Designing a nanobody against a DUF1642 protein

A methionine on one of the target's helices sits at the centre of this site, with charged residues along the helix and a strand running nearby. The target is a DUF1642 domain-containing protein from Lactobacillaceae, and the binder is a 121-residue nanobody. Every structure and outcome here is a computer prediction; nothing has been measured in an assay.

Target sequence: MPDDLPVIPMAAGDEIEIAKMRGQSIIELLEPLYSTDTLKTSQSVTGVWTWAVDHSDTFARAWLLGVWRVEETGEIVKLEAEK

Starting nanobody: QVQLVESGGGLVQAGGSLRLSCAASGRNFRIGPMGWFRQAPGKEREFVAVVNWSGGRTDYAHSVKGRFTISRDNAKNTVYLQMNSLKPEDTAVYYCAVYARDEGGYAKYYWGQGTQVTVSS

Residues are numbered sequentially along each chain, with no antibody numbering scheme. The methionine is target M21, and the nanobody meets it with F37, Y99 and Y109. Nanobody R57 and D59 form salt bridges with target E15 and R22, while the CDR3 loop pairs its backbone with the target strand at K78 and E80. All mutations are in the nanobody, and each variant is compared with the parent, the best design up to that point.

1. We begin with G35D, and the modelled interface deteriorates sharply. In the parent, this CDR1 glycine just grazes target M21. The variant cannot be placed with confidence, so we have no new contacts to inspect. A likely explanation is that aspartate brings bulk and a charge that needs water into a tight, oily space. We keep the glycine.

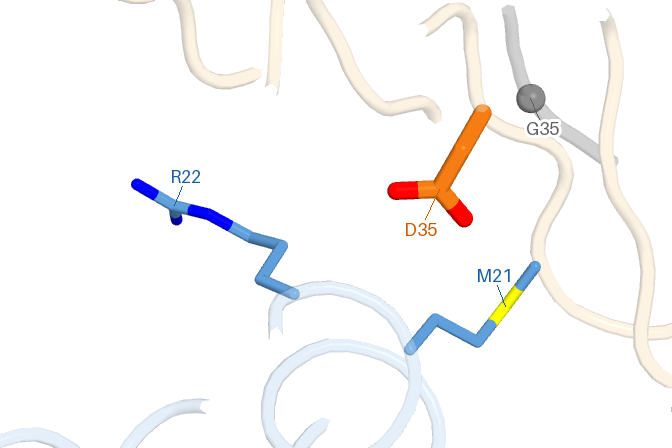
G35D near target M21 and R22, with the old side chain in gray, the new one in orange and target residues in blue. The close-ups each come from a single predicted structure, whose polar contacts are dashed; the description keeps to bonds found in a majority of the models.

2. With M34L/A107K, predicted binding is essentially unchanged. Leucine at CDR1 position 34 only brushes target M21, as methionine did. In CDR3, K107 keeps the alanine's backbone hydrogen bonds and its packing on target L79, and adds a salt bridge to target E17 and packing on V77. But nanobody R101 loses those same two interactions, and G105 loses its backbone bond to the strand. This looks like one residue taking over another's job, and the parent stays.

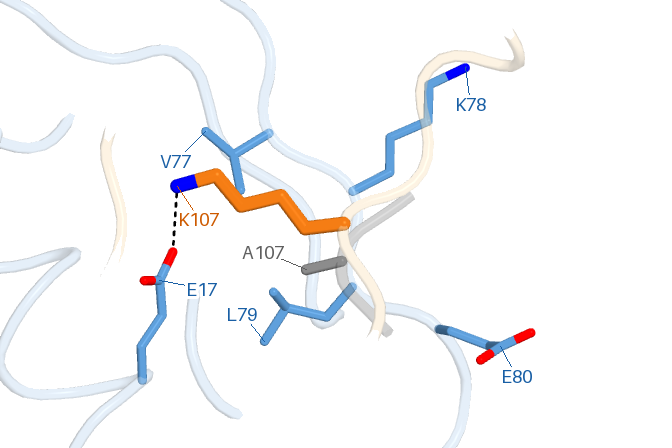
A107K with target E17, V77, K78, L79 and E80.

3. Y106N leaves the modelled interface about as good as before. The CDR3 tyrosine lies against target K78 and E80, whereas the shorter asparagine hardly reaches them. That packing seems dispensable, perhaps because this stretch of the loop holds on mainly through its backbone. Y106 remains.

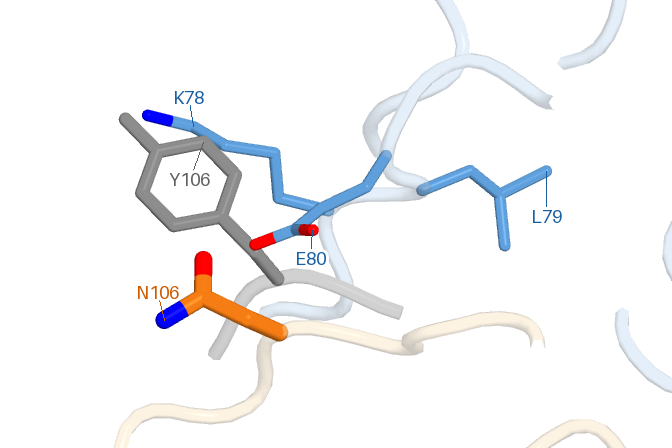
Y106N beside target K78, L79 and E80.

4. For R57Y/Y106D, predicted binding is much weaker. The parent's R57, in CDR2, packs against target E15 and pairs with its charge, while Y106 rests on the strand. The variant has no reliable pose. Tyrosine cannot replace a salt bridge, and aspartate puts a negative charge near target E80. Either could be responsible, and we take neither forward.

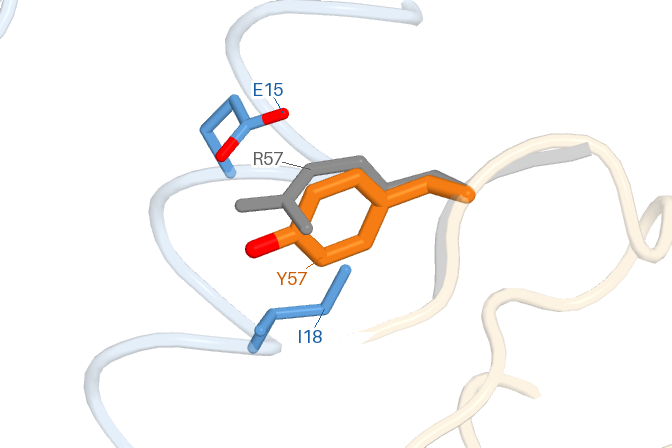
R57Y near target E15 and I18, with the variant laid onto the parent's pose.

5. Next comes W53P, and the modelled interface improves. For all its size, this CDR2 tryptophan has no consistent contact with the target. Proline packs against D14 on the target helix. Its ring also restricts the backbone, so it may hold the loop in a shape that fits here. This variant becomes the parent.

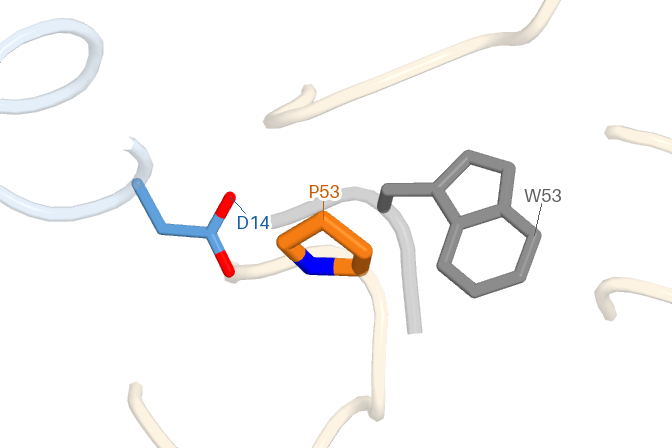
W53P next to target D14.

6. Y106D on its own makes predicted binding much weaker. The parent's tyrosine packs on target K78, but with aspartate no trustworthy pose emerges. Recall that asparagine, nearly the same size, was tolerated. That points to the charge, possibly repelled by target E80. It also means Y106D could account for variant 4 without any contribution from R57Y. We keep the tyrosine.

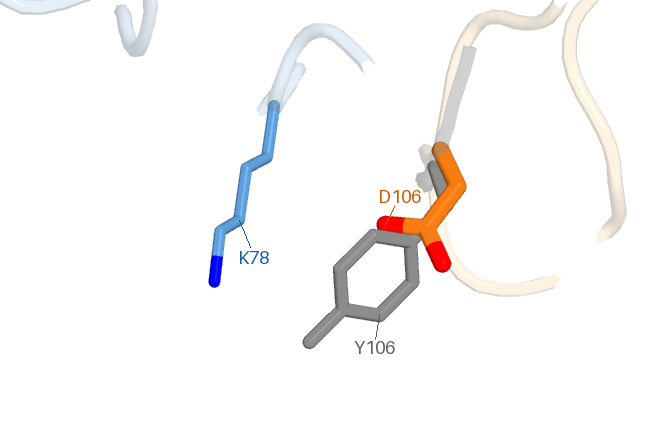
Y106D next to target K78.

7. With G35E/R57N, the modelled interface deteriorates severely. In the parent, G35 lightly touches target M21 and R57 forms its salt bridge with target E15; the variant has no dependable placement. Glutamate plausibly repeats the trouble aspartate caused at 35, while asparagine removes the positive charge at 57. We cannot separate the two effects, and both mutations are dropped.

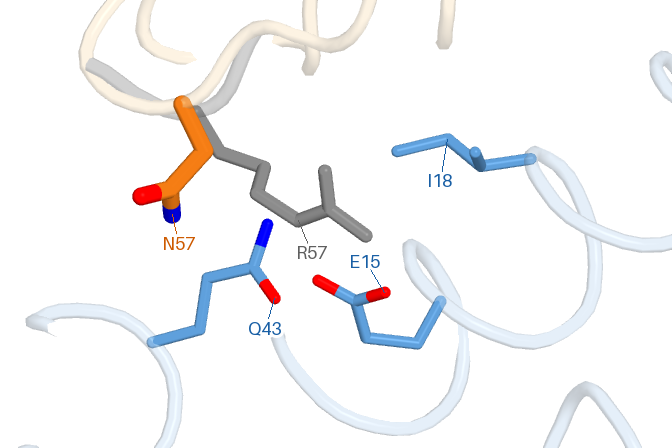
R57N near target E15, I18 and Q43, with the variant laid onto the parent's pose.

8. G56D/K108Y gives stronger predicted binding. CDR2 position 56 has no persistent target contact before or after, so the visible change is around CDR3. The lysine at 108 packed on target E80, and the tyrosine covers both E80 and K83. Its neighbours join in: nanobody Y109 makes a backbone hydrogen bond with target K83, Y110 packs on that lysine, and framework W111 hydrogen-bonds to target E82. The aromatic ring may help settle the end of the target chain against the nanobody, although neither mutation is tested alone. Both enter the parent.

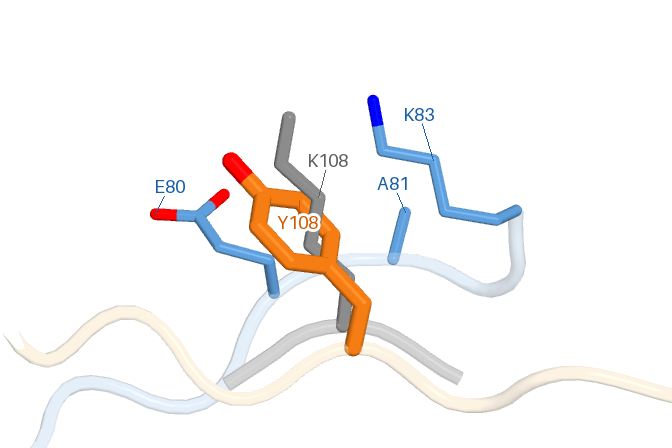
K108Y with target E80, A81 and K83.

9. Under V50Y, predicted binding becomes far weaker. The CDR2 valine packs on target I18, a close meeting of small hydrophobic side chains. With tyrosine, the prediction finds no convincing pose. The ring is probably too large to let the helix sit in place, so valine stays.

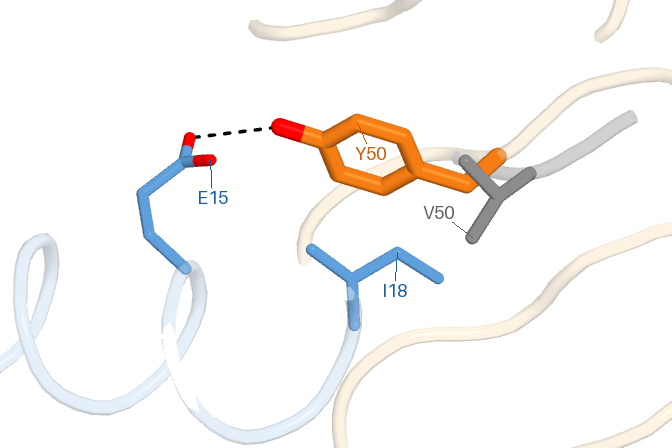
V50Y near target E15 and I18.

10. We turn to Y108I/Y110A, where the modelled interface deteriorates drastically. In the parent, both CDR3 tyrosines pack on target K83, and Y108 also lies on target E80. Without them, the complex cannot be modelled confidently. Flat rings suit the long hydrocarbon stem of a lysine, and removing both may leave it unsupported, though we cannot divide the loss between them. The parent is retained.

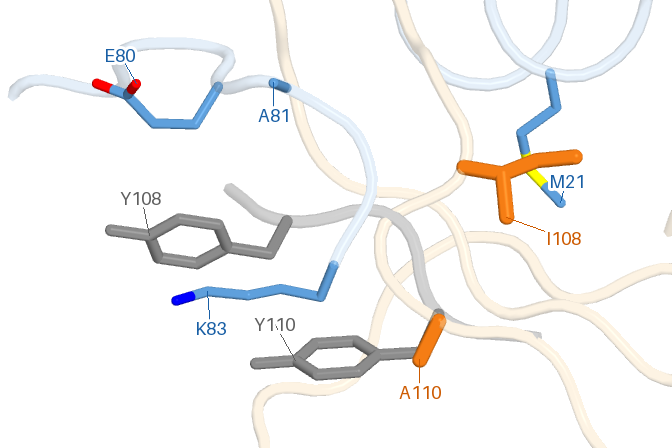
Y108I/Y110A near target M21, E80, A81 and K83, with the variant laid onto the parent's pose.

11. With Y110G alone, predicted binding is weaker. Glycine gives up the packing on target K83, and the damage spreads: nanobody Y109 loses its backbone bond to K83, and W111 its hydrogen bond to target E82. The ring at 110 thus appears to support the contacts on either side, though glycine's flexibility may also contribute. We keep Y110.

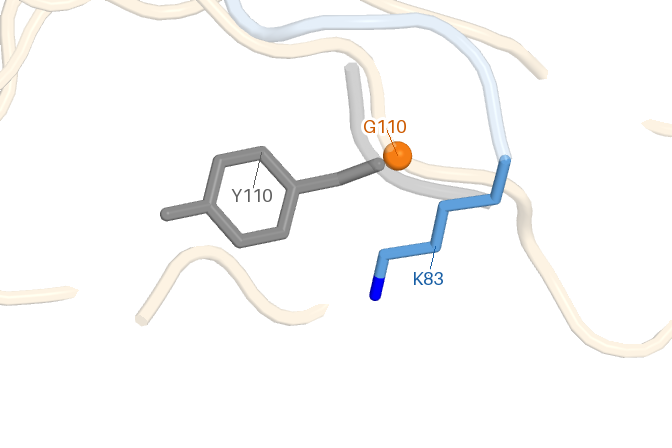
Y110G next to target K83.

12. R101H improves the modelled interface. The CDR3 arginine makes a salt bridge with target E17 and packs on target V77. Histidine keeps that packing and meets E17 with a hydrogen bond instead, while nanobody G104 gains a backbone hydrogen bond to target K78. A compact side chain may let the loop sit better against the strand, so a salt bridge is not automatically the best option. H101 is carried forward.

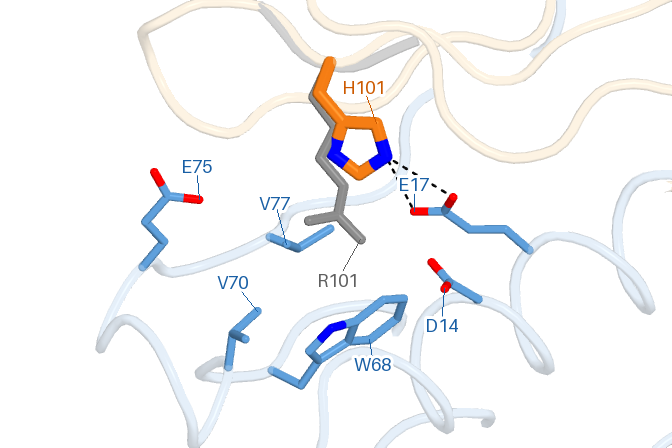
R101H among target D14, E17, W68, V70, E75 and V77.

13. For D56K/Y106L, predicted binding holds roughly steady. In the current parent, D56 hydrogen-bonds to target S44, which lysine only skims. Leucine at 106 packs on target K78 and E80 as tyrosine did, while the bond from nanobody G104 to K78 disappears. Unless the mutations offset each other, neither lost hydrogen bond seems to matter much, and position 106 again accepts an uncharged replacement. The parent stands.

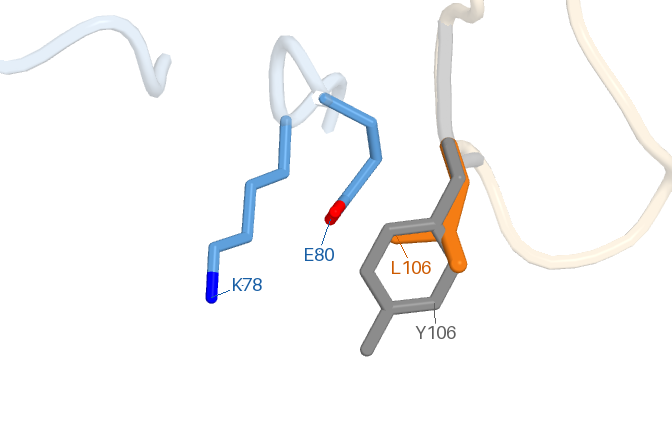
Y106L beside target K78 and E80.

14. G104A makes little difference to the modelled interface. The glycine's backbone hydrogen bond to target K78 goes, and alanine has only a glancing contact with target I76. This suggests the bond is expendable, and so probably not the whole reason for the gain with H101. We stay with glycine.

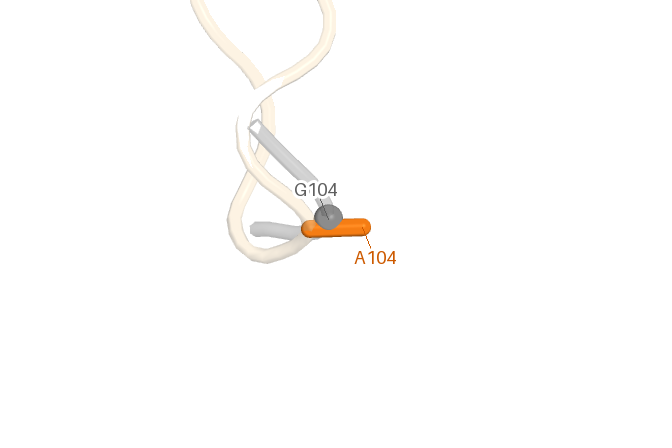
G104A, with no target residue close enough to be drawn.

15. Predicted binding is about the same with Y109F. Removing the hydroxyl from this CDR3 residue costs the hydrogen bond to the backbone of target M21. The ring still packs on target M21 and E82, and the backbone still pairs with K83. Those retained contacts appear to do the useful work. With nothing gained, the tyrosine stays.

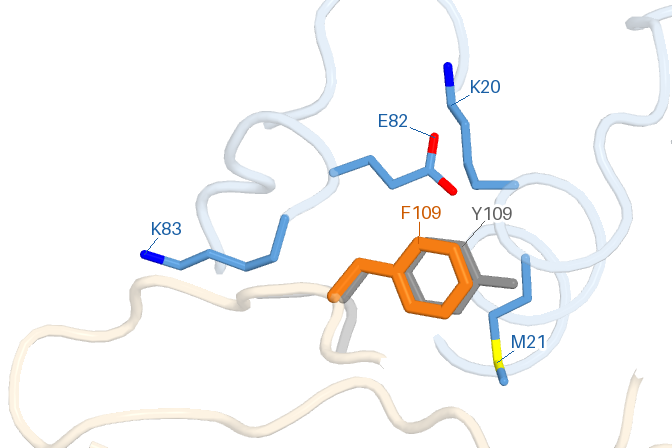
Y109F with target K20, M21, E82 and K83.

16. With D59W, the modelled interface deteriorates. The CDR2 aspartate forms a salt bridge with target R22. Tryptophan replaces it with packing on target I18 and R22, and nanobody V50 now reaches target M21 and R22 too. Meanwhile, nanobody G104 and Y109 lose their hydrogen bonds to target K78 and M21. Since those bonds seemed expendable earlier, the likelier cost is the missing charge pair or a shift forced by the bulky ring. D59 is kept.

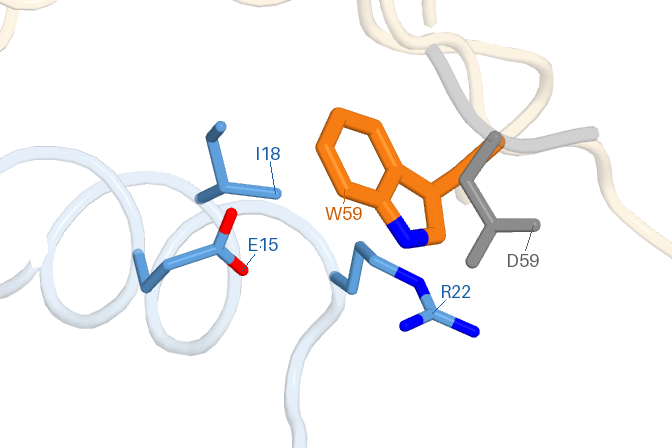
D59W near target E15, I18 and R22.

17. Y99H makes predicted binding weaker. This CDR3 tyrosine spans helix and strand, packing on target E17, K20, M21 and L79. Histidine packs only on E17, to which it adds a hydrogen bond, and nanobody G104 loses its bond to target K78. The smaller, more polar ring apparently cannot cover the hydrophobic surface of M21 and L79. We keep the parent.

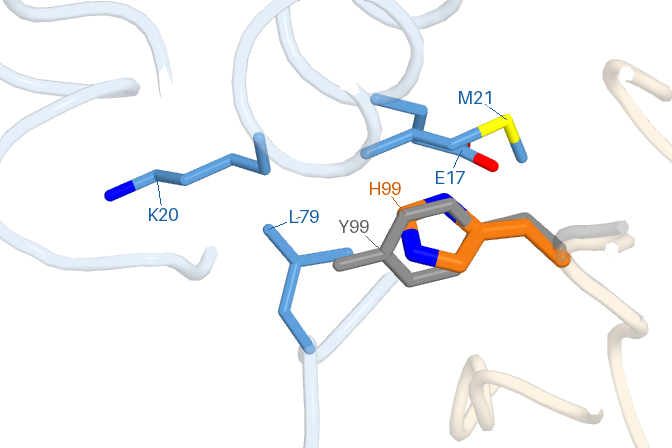
Y99H with target E17, K20, M21 and L79.

The best design overall is variant 12, which carries W53P/G56D/R101H/K108Y. Its predicted binding is much stronger than that of the starting nanobody, though confidence in the modelled interface is only moderate.

Final nanobody: QVQLVESGGGLVQAGGSLRLSCAASGRNFRIGPMGWFRQAPGKEREFVAVVNPSGDRTDYAHSVKGRFTISRDNAKNTVYLQMNSLKPEDTAVYYCAVYAHDEGGYAYYYWGQGTQVTVSS

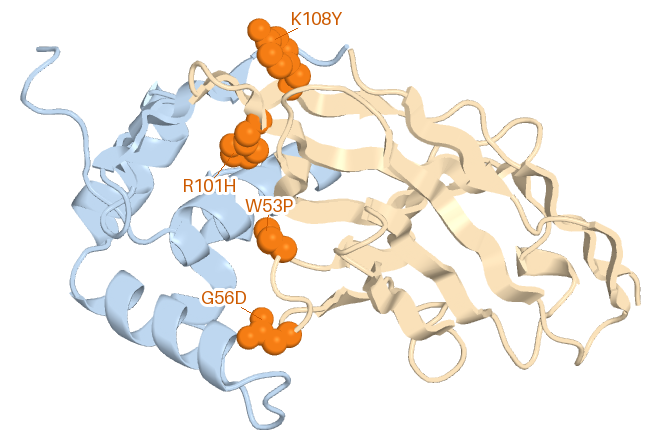
The whole final complex, with the target in pale blue, the nanobody in pale orange and side chains that differ from the start as orange spheres.

So what does this target want? Around its M21, I18 and L79, the predictions favor a fitted hydrophobic surface: a large aromatic ring at nanobody position 99, a ring at 109 with or without the hydroxyl, a compact valine at 50 and glycine at 35. Along the helix they favor proline at 53 against target D14, histidine at 101 against E17, and aspartate at 59 opposite R22. Arginine at 57 complements target E15, though its contribution is never isolated.

Along the strand, the favored designs pair the CDR3 backbone with target K78 and E80, then bring tyrosines 108 and 110 against target K83. Positions 104 and 106 allow some freedom, as 56 seems to. The predictions argue against acidic side chains at 35 and 106, bulky rings at 50 and 59, and trimming the aromatic side chains that cover the target's methionine and its terminal lysine.